User: Which surface of the DUF2795 domain-containing protein from the Patescibacteria group does this nanobody cover?

Target: MDEMNMPKQKAAMVAHMDHVDYPASKQNLVEACNKMSGISDEDKKWFMENLPEGSYDNADDVKTALSM

Starting nanobody: EVQVVESGGGLVQPGGSLRLSCAASGFSSSSRISAMAWYRQAPGNQHERVAIINSRGNTNYRDSVKGRFTISRDNAKNTGYLQMNSLKSEDTAVYYCATLIVSYDGGRRFRLYWGQGTQVTVSS

The two are predicted to dock like this:
Amino acid sequence: MDEMNMPKQKAAMVAHMDHVDYPASKQNLVEACNKMSGISDEDKKWFMENLPEGSYDNADDVKTALSM
Amino acid sequence: EVQVVESGGGLVQPGGSLRLSCAASGFSSSSRISAMAWYRQAPGNQHERVAIINSRGNTNYRDSVKGRFTISRDNAKNTGYLQMNSLKSEDTAVYYCATLIVSYDGGRRFRLYWGQGTQVTVSS
């Protein structure tokens, strides 16, 4: 997997997006993130603030939108 | 239809520089480029993400290229650039541009488009 300069905590959250049913709206992705255990409220807030509003066809597009 | 075309690859000696370009076209006037990224693949290896820039100008780089590569974009031209300095033999690869485009047709929809690649060879 890519070795982008990203905190490991955010990487785990973004990797979880592989398990979402696509196509997915931002709301669907935020809901999936909020259900994760072991993810800080700060990282959940980062995800919500940094993911552009819209619909995504797959997890790679989500990761790209987050500069990951 | 959307097209993503890379250019600027070539043969260069170690320590040299190249500037890659990524031109995106063929999307509607209501569509926008959300992010542009450069990936590379050497023979026998998996694709690896090298650099990315989003619509706000925020960037991220693979650790092995930090300080040597600079990604930028010219939104008026729908074109991204990768300035590669201090090139090393391990930078030899086919470089691919990936462009994340958002369409505003009844809602916002993101889709990633790929170029066909441009070869970069660093050899003495």

Advisor: The site in question spans a short helix near the target's C-terminus, the loops flanking it and a stretch near the N-terminus. The starting nanobody has no reliable placement on the target. Every structure and binding effect here is a computed estimate, plausible but unmeasured. Numbering runs sequentially along each chain, without an antibody scheme, and all edits are in the binder.

User: Does the p.Arg108Pro variant outperform the starting design?

Advisor: Yes, it is predicted to, and it becomes the running best. The binder now has a defined pose, with its CDR3 Pro108 resting against target Glu53 and Gly54 and forming a backbone-to-backbone hydrogen bond with target Ser55. Proline restricts the backbone, which may hold CDR3 in a shape that pairs with this loop.

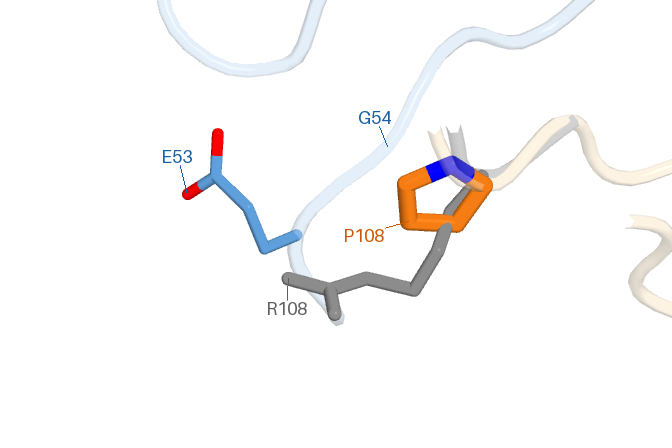
The p.Arg108Pro edit, with the old side chain gray, the new one orange, and target Glu53 and Gly54 blue. These views use one predicted model apiece and draw its polar contacts as dashes; the text follows the consensus of the predictions, so the two can differ.

User: Is the design with p.Tyr61Ile and p.Phe110Thr a stronger binder than the running best?

Advisor: No, it is predicted to be far weaker, with no dependable pose. Binder Tyr61 only grazes target Met4, whereas binder Phe110 lies against target Pro52, Gly54 and Tyr56 and pairs its backbone with Ser55. Losing the Phe110 ring looks costlier, though this design cannot separate the edits.

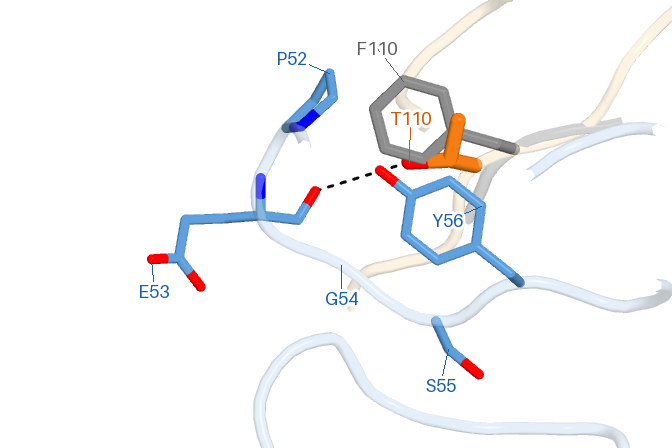
The p.Phe110Thr edit beside target Pro52 through Tyr56.

User: Will p.Tyr61Ile alone let the binder engage the target more strongly?

Advisor: No, about as strongly in the prediction, so it is not kept. Ile61, in CDR2, makes no lasting contact. Binder Ile52 gains packing against target Met68, while binder Asn60 loses it against target Met4. This points to p.Phe110Thr as the likely source of the previous loss.

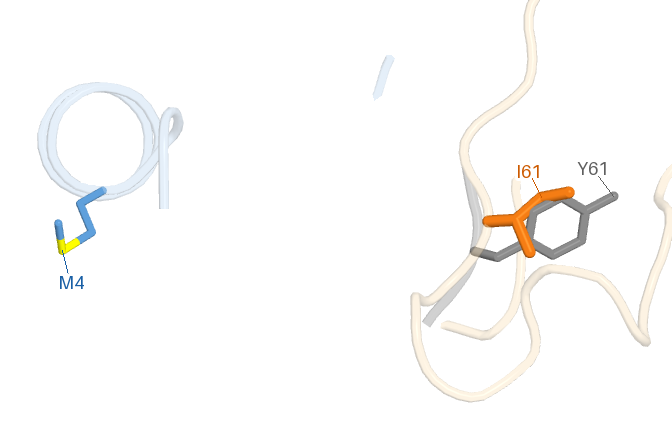
The p.Tyr61Ile edit near target Met4.

User: Quick question: do p.Asn54Trp and p.Leu112Asn improve binding?

Advisor: No, predicted binding is far worse, and the placement becomes uncertain. In the running best, CDR2 Asn54 touches target Met68, while CDR3 Leu112 sits against target Thr64 and hydrogen-bonds through its backbone to target Asp61. Tryptophan may crowd the first site, or short, polar asparagine may pack poorly at the second.

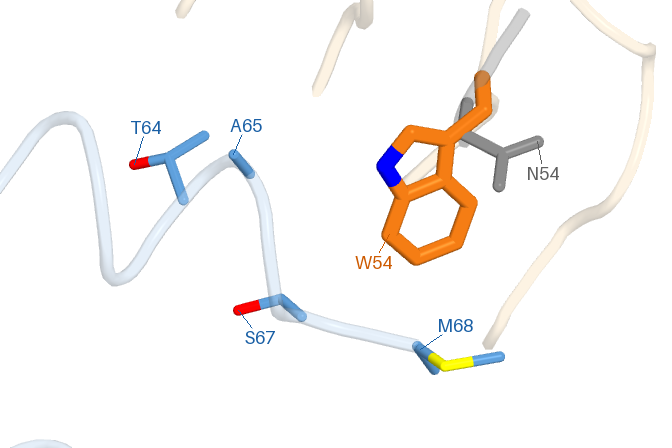
The p.Asn54Trp edit with target Thr64, Ala65, Ser67 and Met68.

User: Which direction does binding move with p.Ser28Thr and p.Ala35Ile?

Advisor: Downward, by prediction. Neither CDR1 position has a steady contact beforehand, and afterward only Ile35 does, against target Thr64. Binder Arg49 trades a hydrogen bond to target Ser67 for packing against Met68, and binder Asn54 and Asn60 lose their packing. Binder Asp63 also meets target Asp2, bringing like charges together. The added bulk may be disturbing the wider interface.

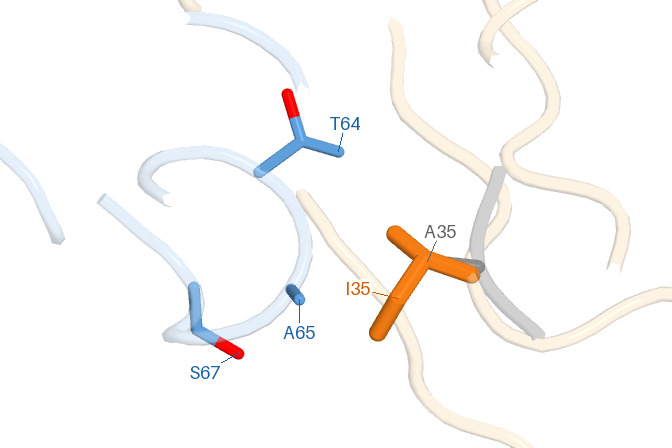
The p.Ala35Ile edit with target Thr64, Ala65 and Ser67.

User: Does the p.Asn60Trp variant outperform the running best?

Advisor: No, it is expected to underperform. CDR2 Asn60 nestles against target Met4 and hydrogen-bonds to the backbone of target Ser67, and tryptophan keeps neither contact. The pose shifts, costing framework Arg49 and Arg62 their packing against target Met4 and Glu3, respectively. A compact amide seems better suited to this stretch of exposed backbone.

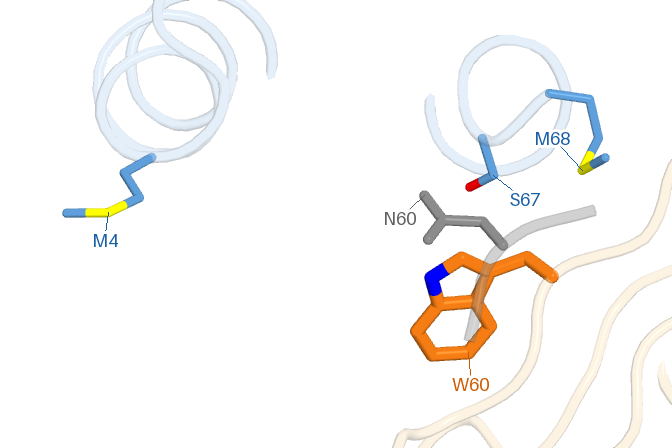
The p.Asn60Trp edit with target Met4, Ser67 and Met68.

User: Is the design with p.Ser34Tyr and p.Arg111Lys a stronger binder?

Advisor: Yes, it is modelled as stronger, and both edits carry forward. CDR1 Ser34 has no steady partner, but Tyr34 reaches target Pro52 and Ala65. Binder Arg111 forms a salt bridge with target Asp57, whereas lysine merely brushes Asp57 and Asp61. The new aromatic packing plausibly outweighs the lost bridge.

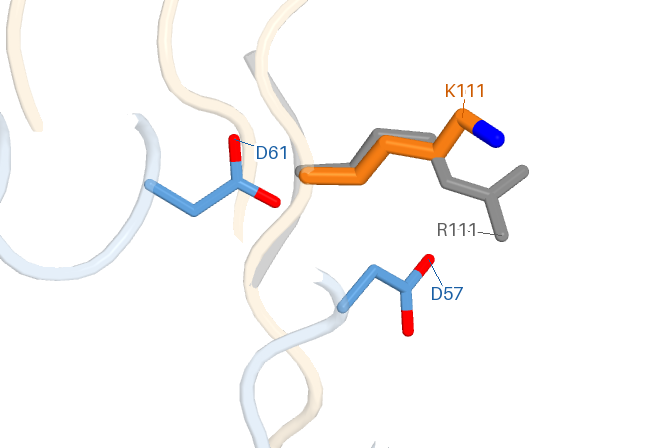
The p.Arg111Lys edit near target Asp57 and Asp61.

User: Will p.Leu112Phe let the binder engage more strongly?

Advisor: No, far less strongly in the prediction. No reliable pose remains to support the contacts that binder Leu112 makes with target Asp61 and Thr64. Both side chains are hydrophobic, so the size or rigidity of the ring is the likelier problem.

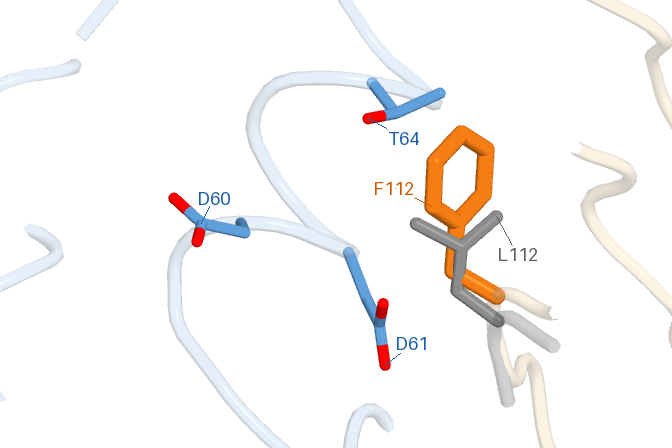
The p.Leu112Phe edit with target Asp60, Asp61 and Thr64.

User: Do p.Asn54Leu and p.Arg109Tyr make it bind better?

Advisor: No, it is predicted to bind worse. Binder Asn54 now only skims target Ser67, and leucine likewise skims Thr64 and Ser67. CDR3 Tyr109 turns arginine's glancing contact with target Ser55 and Asp57 into packing, plus a hydrogen bond to Asp57, and binder Lys111 gains a salt bridge to that aspartate. These apparent gains do not explain the decline.

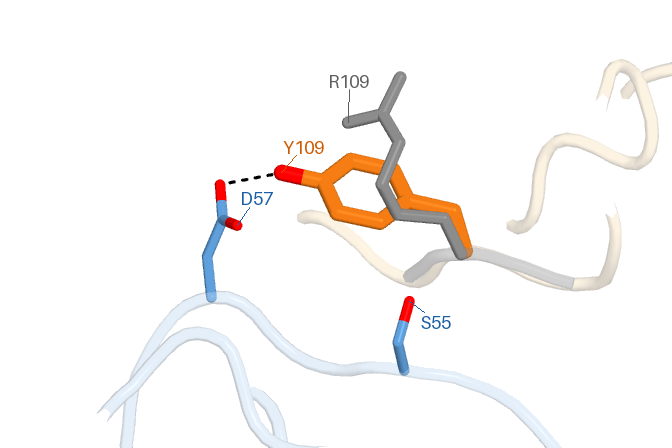
The p.Arg109Tyr edit beside target Ser55 and Asp57.

User: Which direction does binding move with p.Tyr34Ala?

Advisor: Downward, as computed, so tyrosine stays. The ring's packing against target Pro52 and Ala65 disappears, and binder Ile52 loses its packing against target Thr64. Binder Ala34 and Ala35 settle against target Met68, and binder Lys111 bridges to target Asp57, apparently without compensating. This single edit supports a contribution from Tyr34 itself.

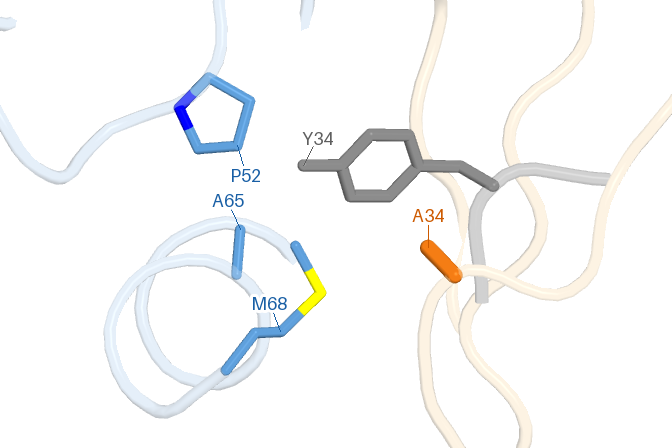
The p.Tyr34Ala edit with target Pro52, Ala65 and Met68.

User: Does the design with p.Ser103Asp and p.Lys111Arg outperform the running best?

Advisor: Yes, it does in the prediction, and it becomes the running best. Restored Arg111 replaces lysine's faint contacts with a salt bridge to target Asp57, perhaps because its broad guanidinium group pairs readily with a carboxylate. Binder Arg62 also gains a hydrogen bond to the backbone of target Asp2. CDR3 position 103 has no steady contact before or after, but an indirect effect is possible, so neither edit gets sole credit.

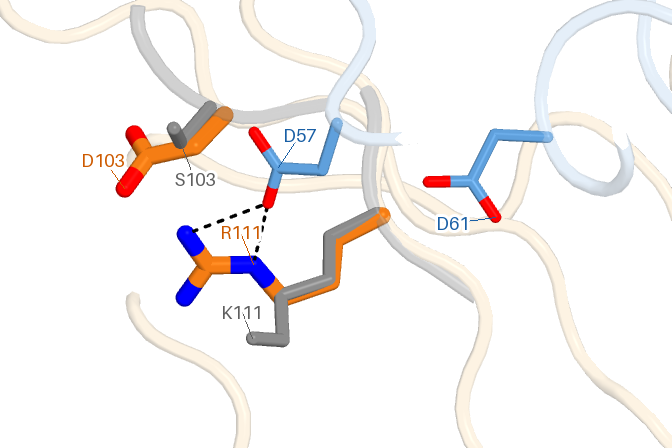
The p.Lys111Arg and p.Ser103Asp edits with target Asp57 and Asp61.

User: Is the design with p.Tyr34Ile and p.Phe110Thr a stronger binder?

Advisor: No, it is expected to be much weaker, and its pose is unresolved. Both original rings touch target Pro52, with binder Tyr34 also covering target Ala65, and binder Phe110 covering target Gly54 and Tyr56. Shorter, branched side chains probably cannot span that patch, though each edit's share is unknown.

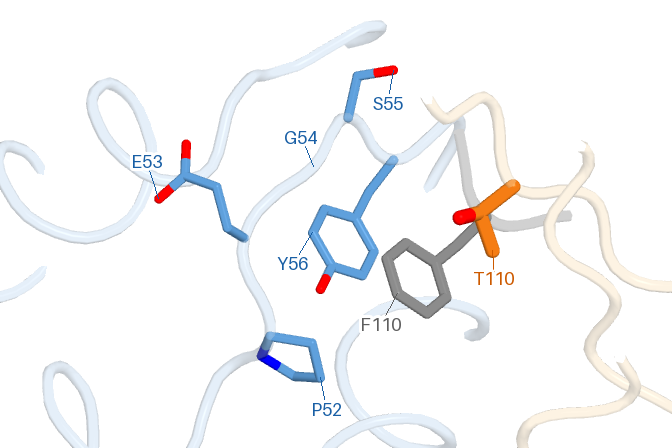
The p.Phe110Thr edit, laid onto the earlier design's pose, beside target Pro52 through Tyr56.

User: Will p.Leu100Ala let the binder engage more strongly?

Advisor: No, predicted engagement is far weaker, with no settled placement. CDR3 Leu100 lies against Asp61, Thr64 and Ala65 on one face of the target helix. Alanine's methyl group is probably too short to fill that space.

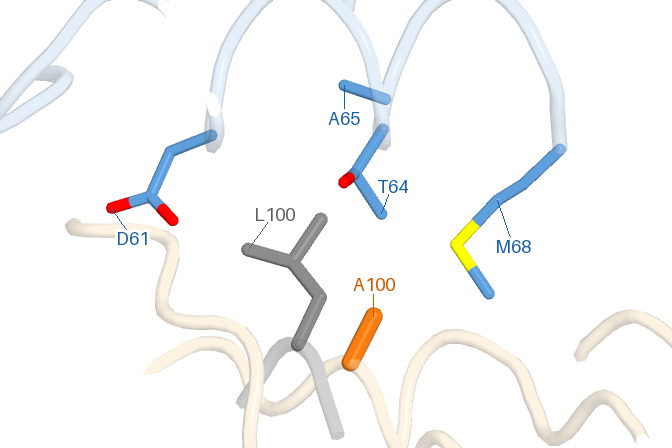
The p.Leu100Ala edit with target Asp61, Thr64, Ala65 and Met68.

User: Quick question: do p.Leu100Phe and p.Arg109Gly improve binding?

Advisor: No, modelled binding is far worse, and no trustworthy pose emerges. Phenylalanine may crowd the target helix where leucine fits. Binder Arg109 only brushes target Ser55 and Asp57, but glycine could loosen CDR3, so either edit might contribute.

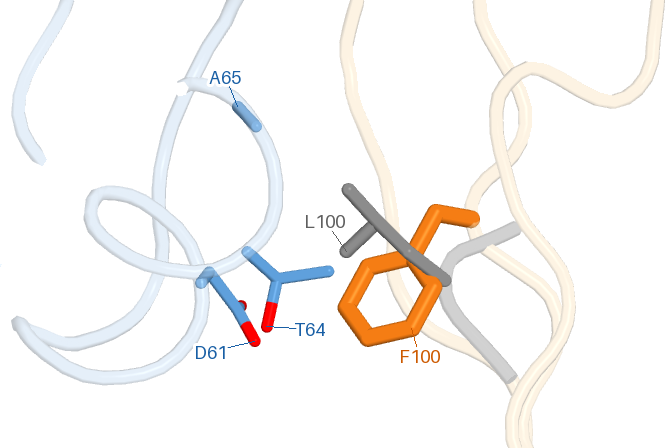
The p.Leu100Phe edit with target Asp61, Thr64 and Ala65.

User: Which direction does binding move with p.Tyr34Leu?

Advisor: Sharply downward, by prediction. The binder loses its defined pose, including the ring's packing against target Pro52 and Ala65. Earlier designs with serine or alanine here retain a pose, so the missing ring is an incomplete explanation. Leucine's branched shape may itself fit badly.

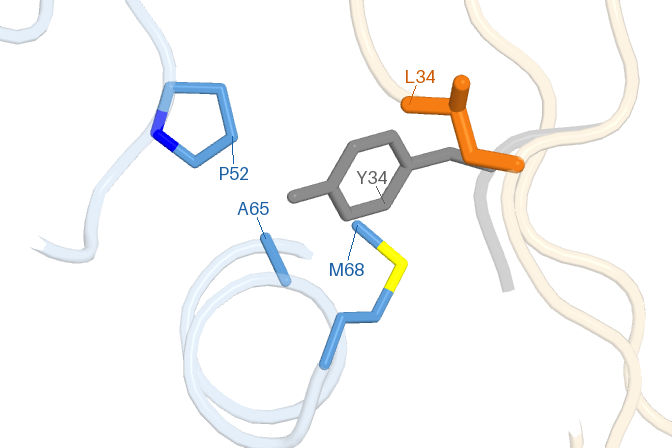
The p.Tyr34Leu edit with target Pro52, Ala65 and Met68.

User: Does the design with p.Leu100Phe and p.Leu112Ile outperform the running best?

Advisor: No, it is predicted to underperform by a wide margin and cannot be placed reliably. Both original leucines contact target Asp61 and Thor64, so the edits reshape the same part of the interface. Both designs carrying Phe100 fare very poorly, which casts suspicion on it, although neither isolates it.

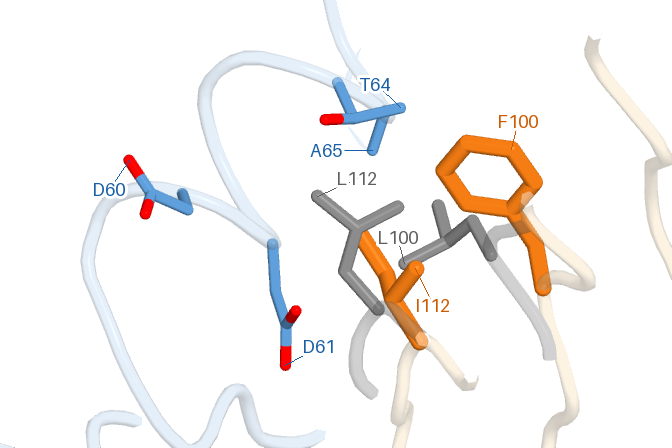
The p.Leu100Phe and p.Leu112Ile edits with target Asp60, Asp61, Thor64 and Ala65.

User: Is the p.Leu100Trp variant a stronger binder?

Advisor: No, it is computed to be far weaker. Leucine's fit against target Asp61, Thr64 and Ala65 gives way to an uncertain pose. Since alanine also does badly, this site seems to need a medium-sized hydrophobic side chain.

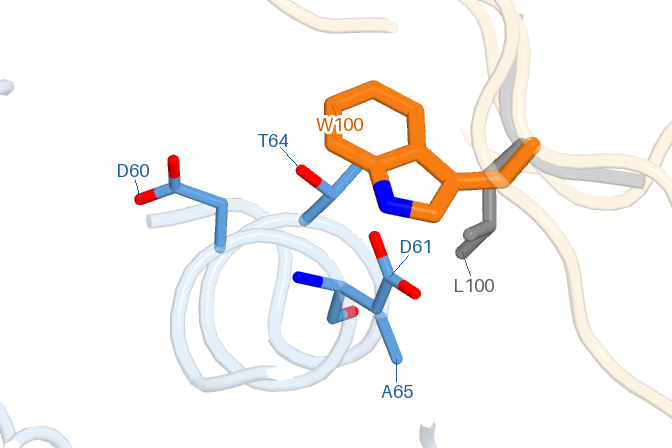
The p.Leu100Trp edit, laid onto the earlier design's pose, with target Asp60, Asp61, Thr64 and Ala65.

User: Will p.Leu112Lys let the binder engage more strongly?

Advisor: Yes, more strongly in the prediction, and the edit is kept. Lysine preserves leucine's packing against target Thr64, and in place of the backbone hydrogen bond to target Asp61, it makes a hydrogen bond to Thr64 and a salt bridge to target Asp60. Binder Asn60 also gains packing against target Asn5. Unlike asparagine, phenylalanine or isoleucine, lysine offers a flexible hydrocarbon stem with a positive tip, which plausibly suits this acidic helix.

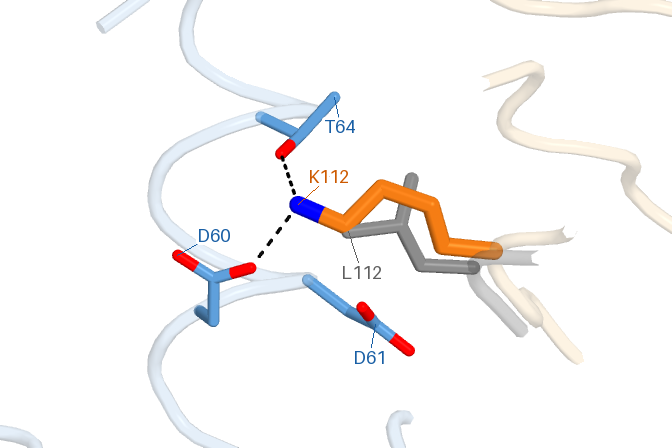
The p.Leu112Lys edit with target Asp60, Asp61 and Thor64.

User: Which design ranks highest overall?

Advisor: The one carrying p.Ser34Tyr, p.Ser103Asp, p.Arg108Pro and p.Leu112Lys, with position 111 back at its starting arginine. It is predicted to bind far better than the start, with a confidently modelled interface.

Its sequence: EVQVVESGGGLVQPGGSLRLSCAASGFSSSSRIYAMAWYRQAPGNQHERVAIINSRGNTNYRDSVKGRFTISRDNAKNTGYLQMNSLKSEDTAVYYCATLIVDYDGGPRFRKYWGQGTQVTVSS

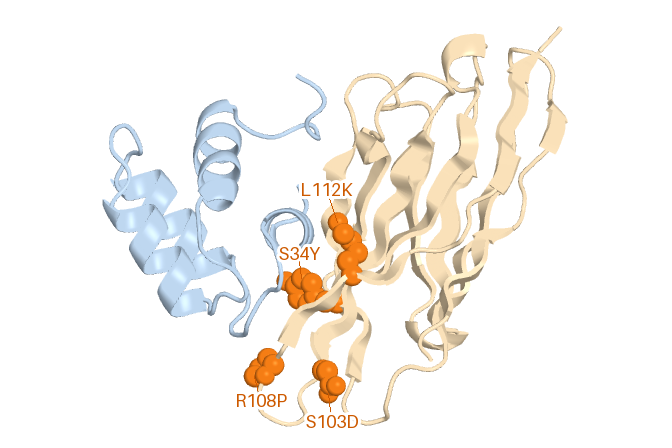
The whole complex, with the target pale blue, the binder pale orange and side chains that differ from the start as orange spheres.

User: What does this target want from a binder?

Advisor: The predictions favor closely fitted packing bordered by positive charges. Binder Leu100 covers the target helix, the rings of binder Tyr34 and Phe110 meet target Pro52, and binder Pro108 and Phe110 pair with the backbone of target Ser55. Binder Arg111 bridges to target Asp57, binder Lys112 and Arg49 to target Asp60, and binder Arg62 to target Asp2, although the two framework arginines are never varied. A compact, polar Asn60 on the binder hydrogen-bonds to the target backbone at Asn5 and Ser67.

On the binder, the predictions argue against alanine or large rings at 100, tryptophan at 60, phenylalanine at 112, aliphatic replacements for Tyr34 and, less directly, threonine at 110. They favor side chains matched to each site in shape and charge over added bulk.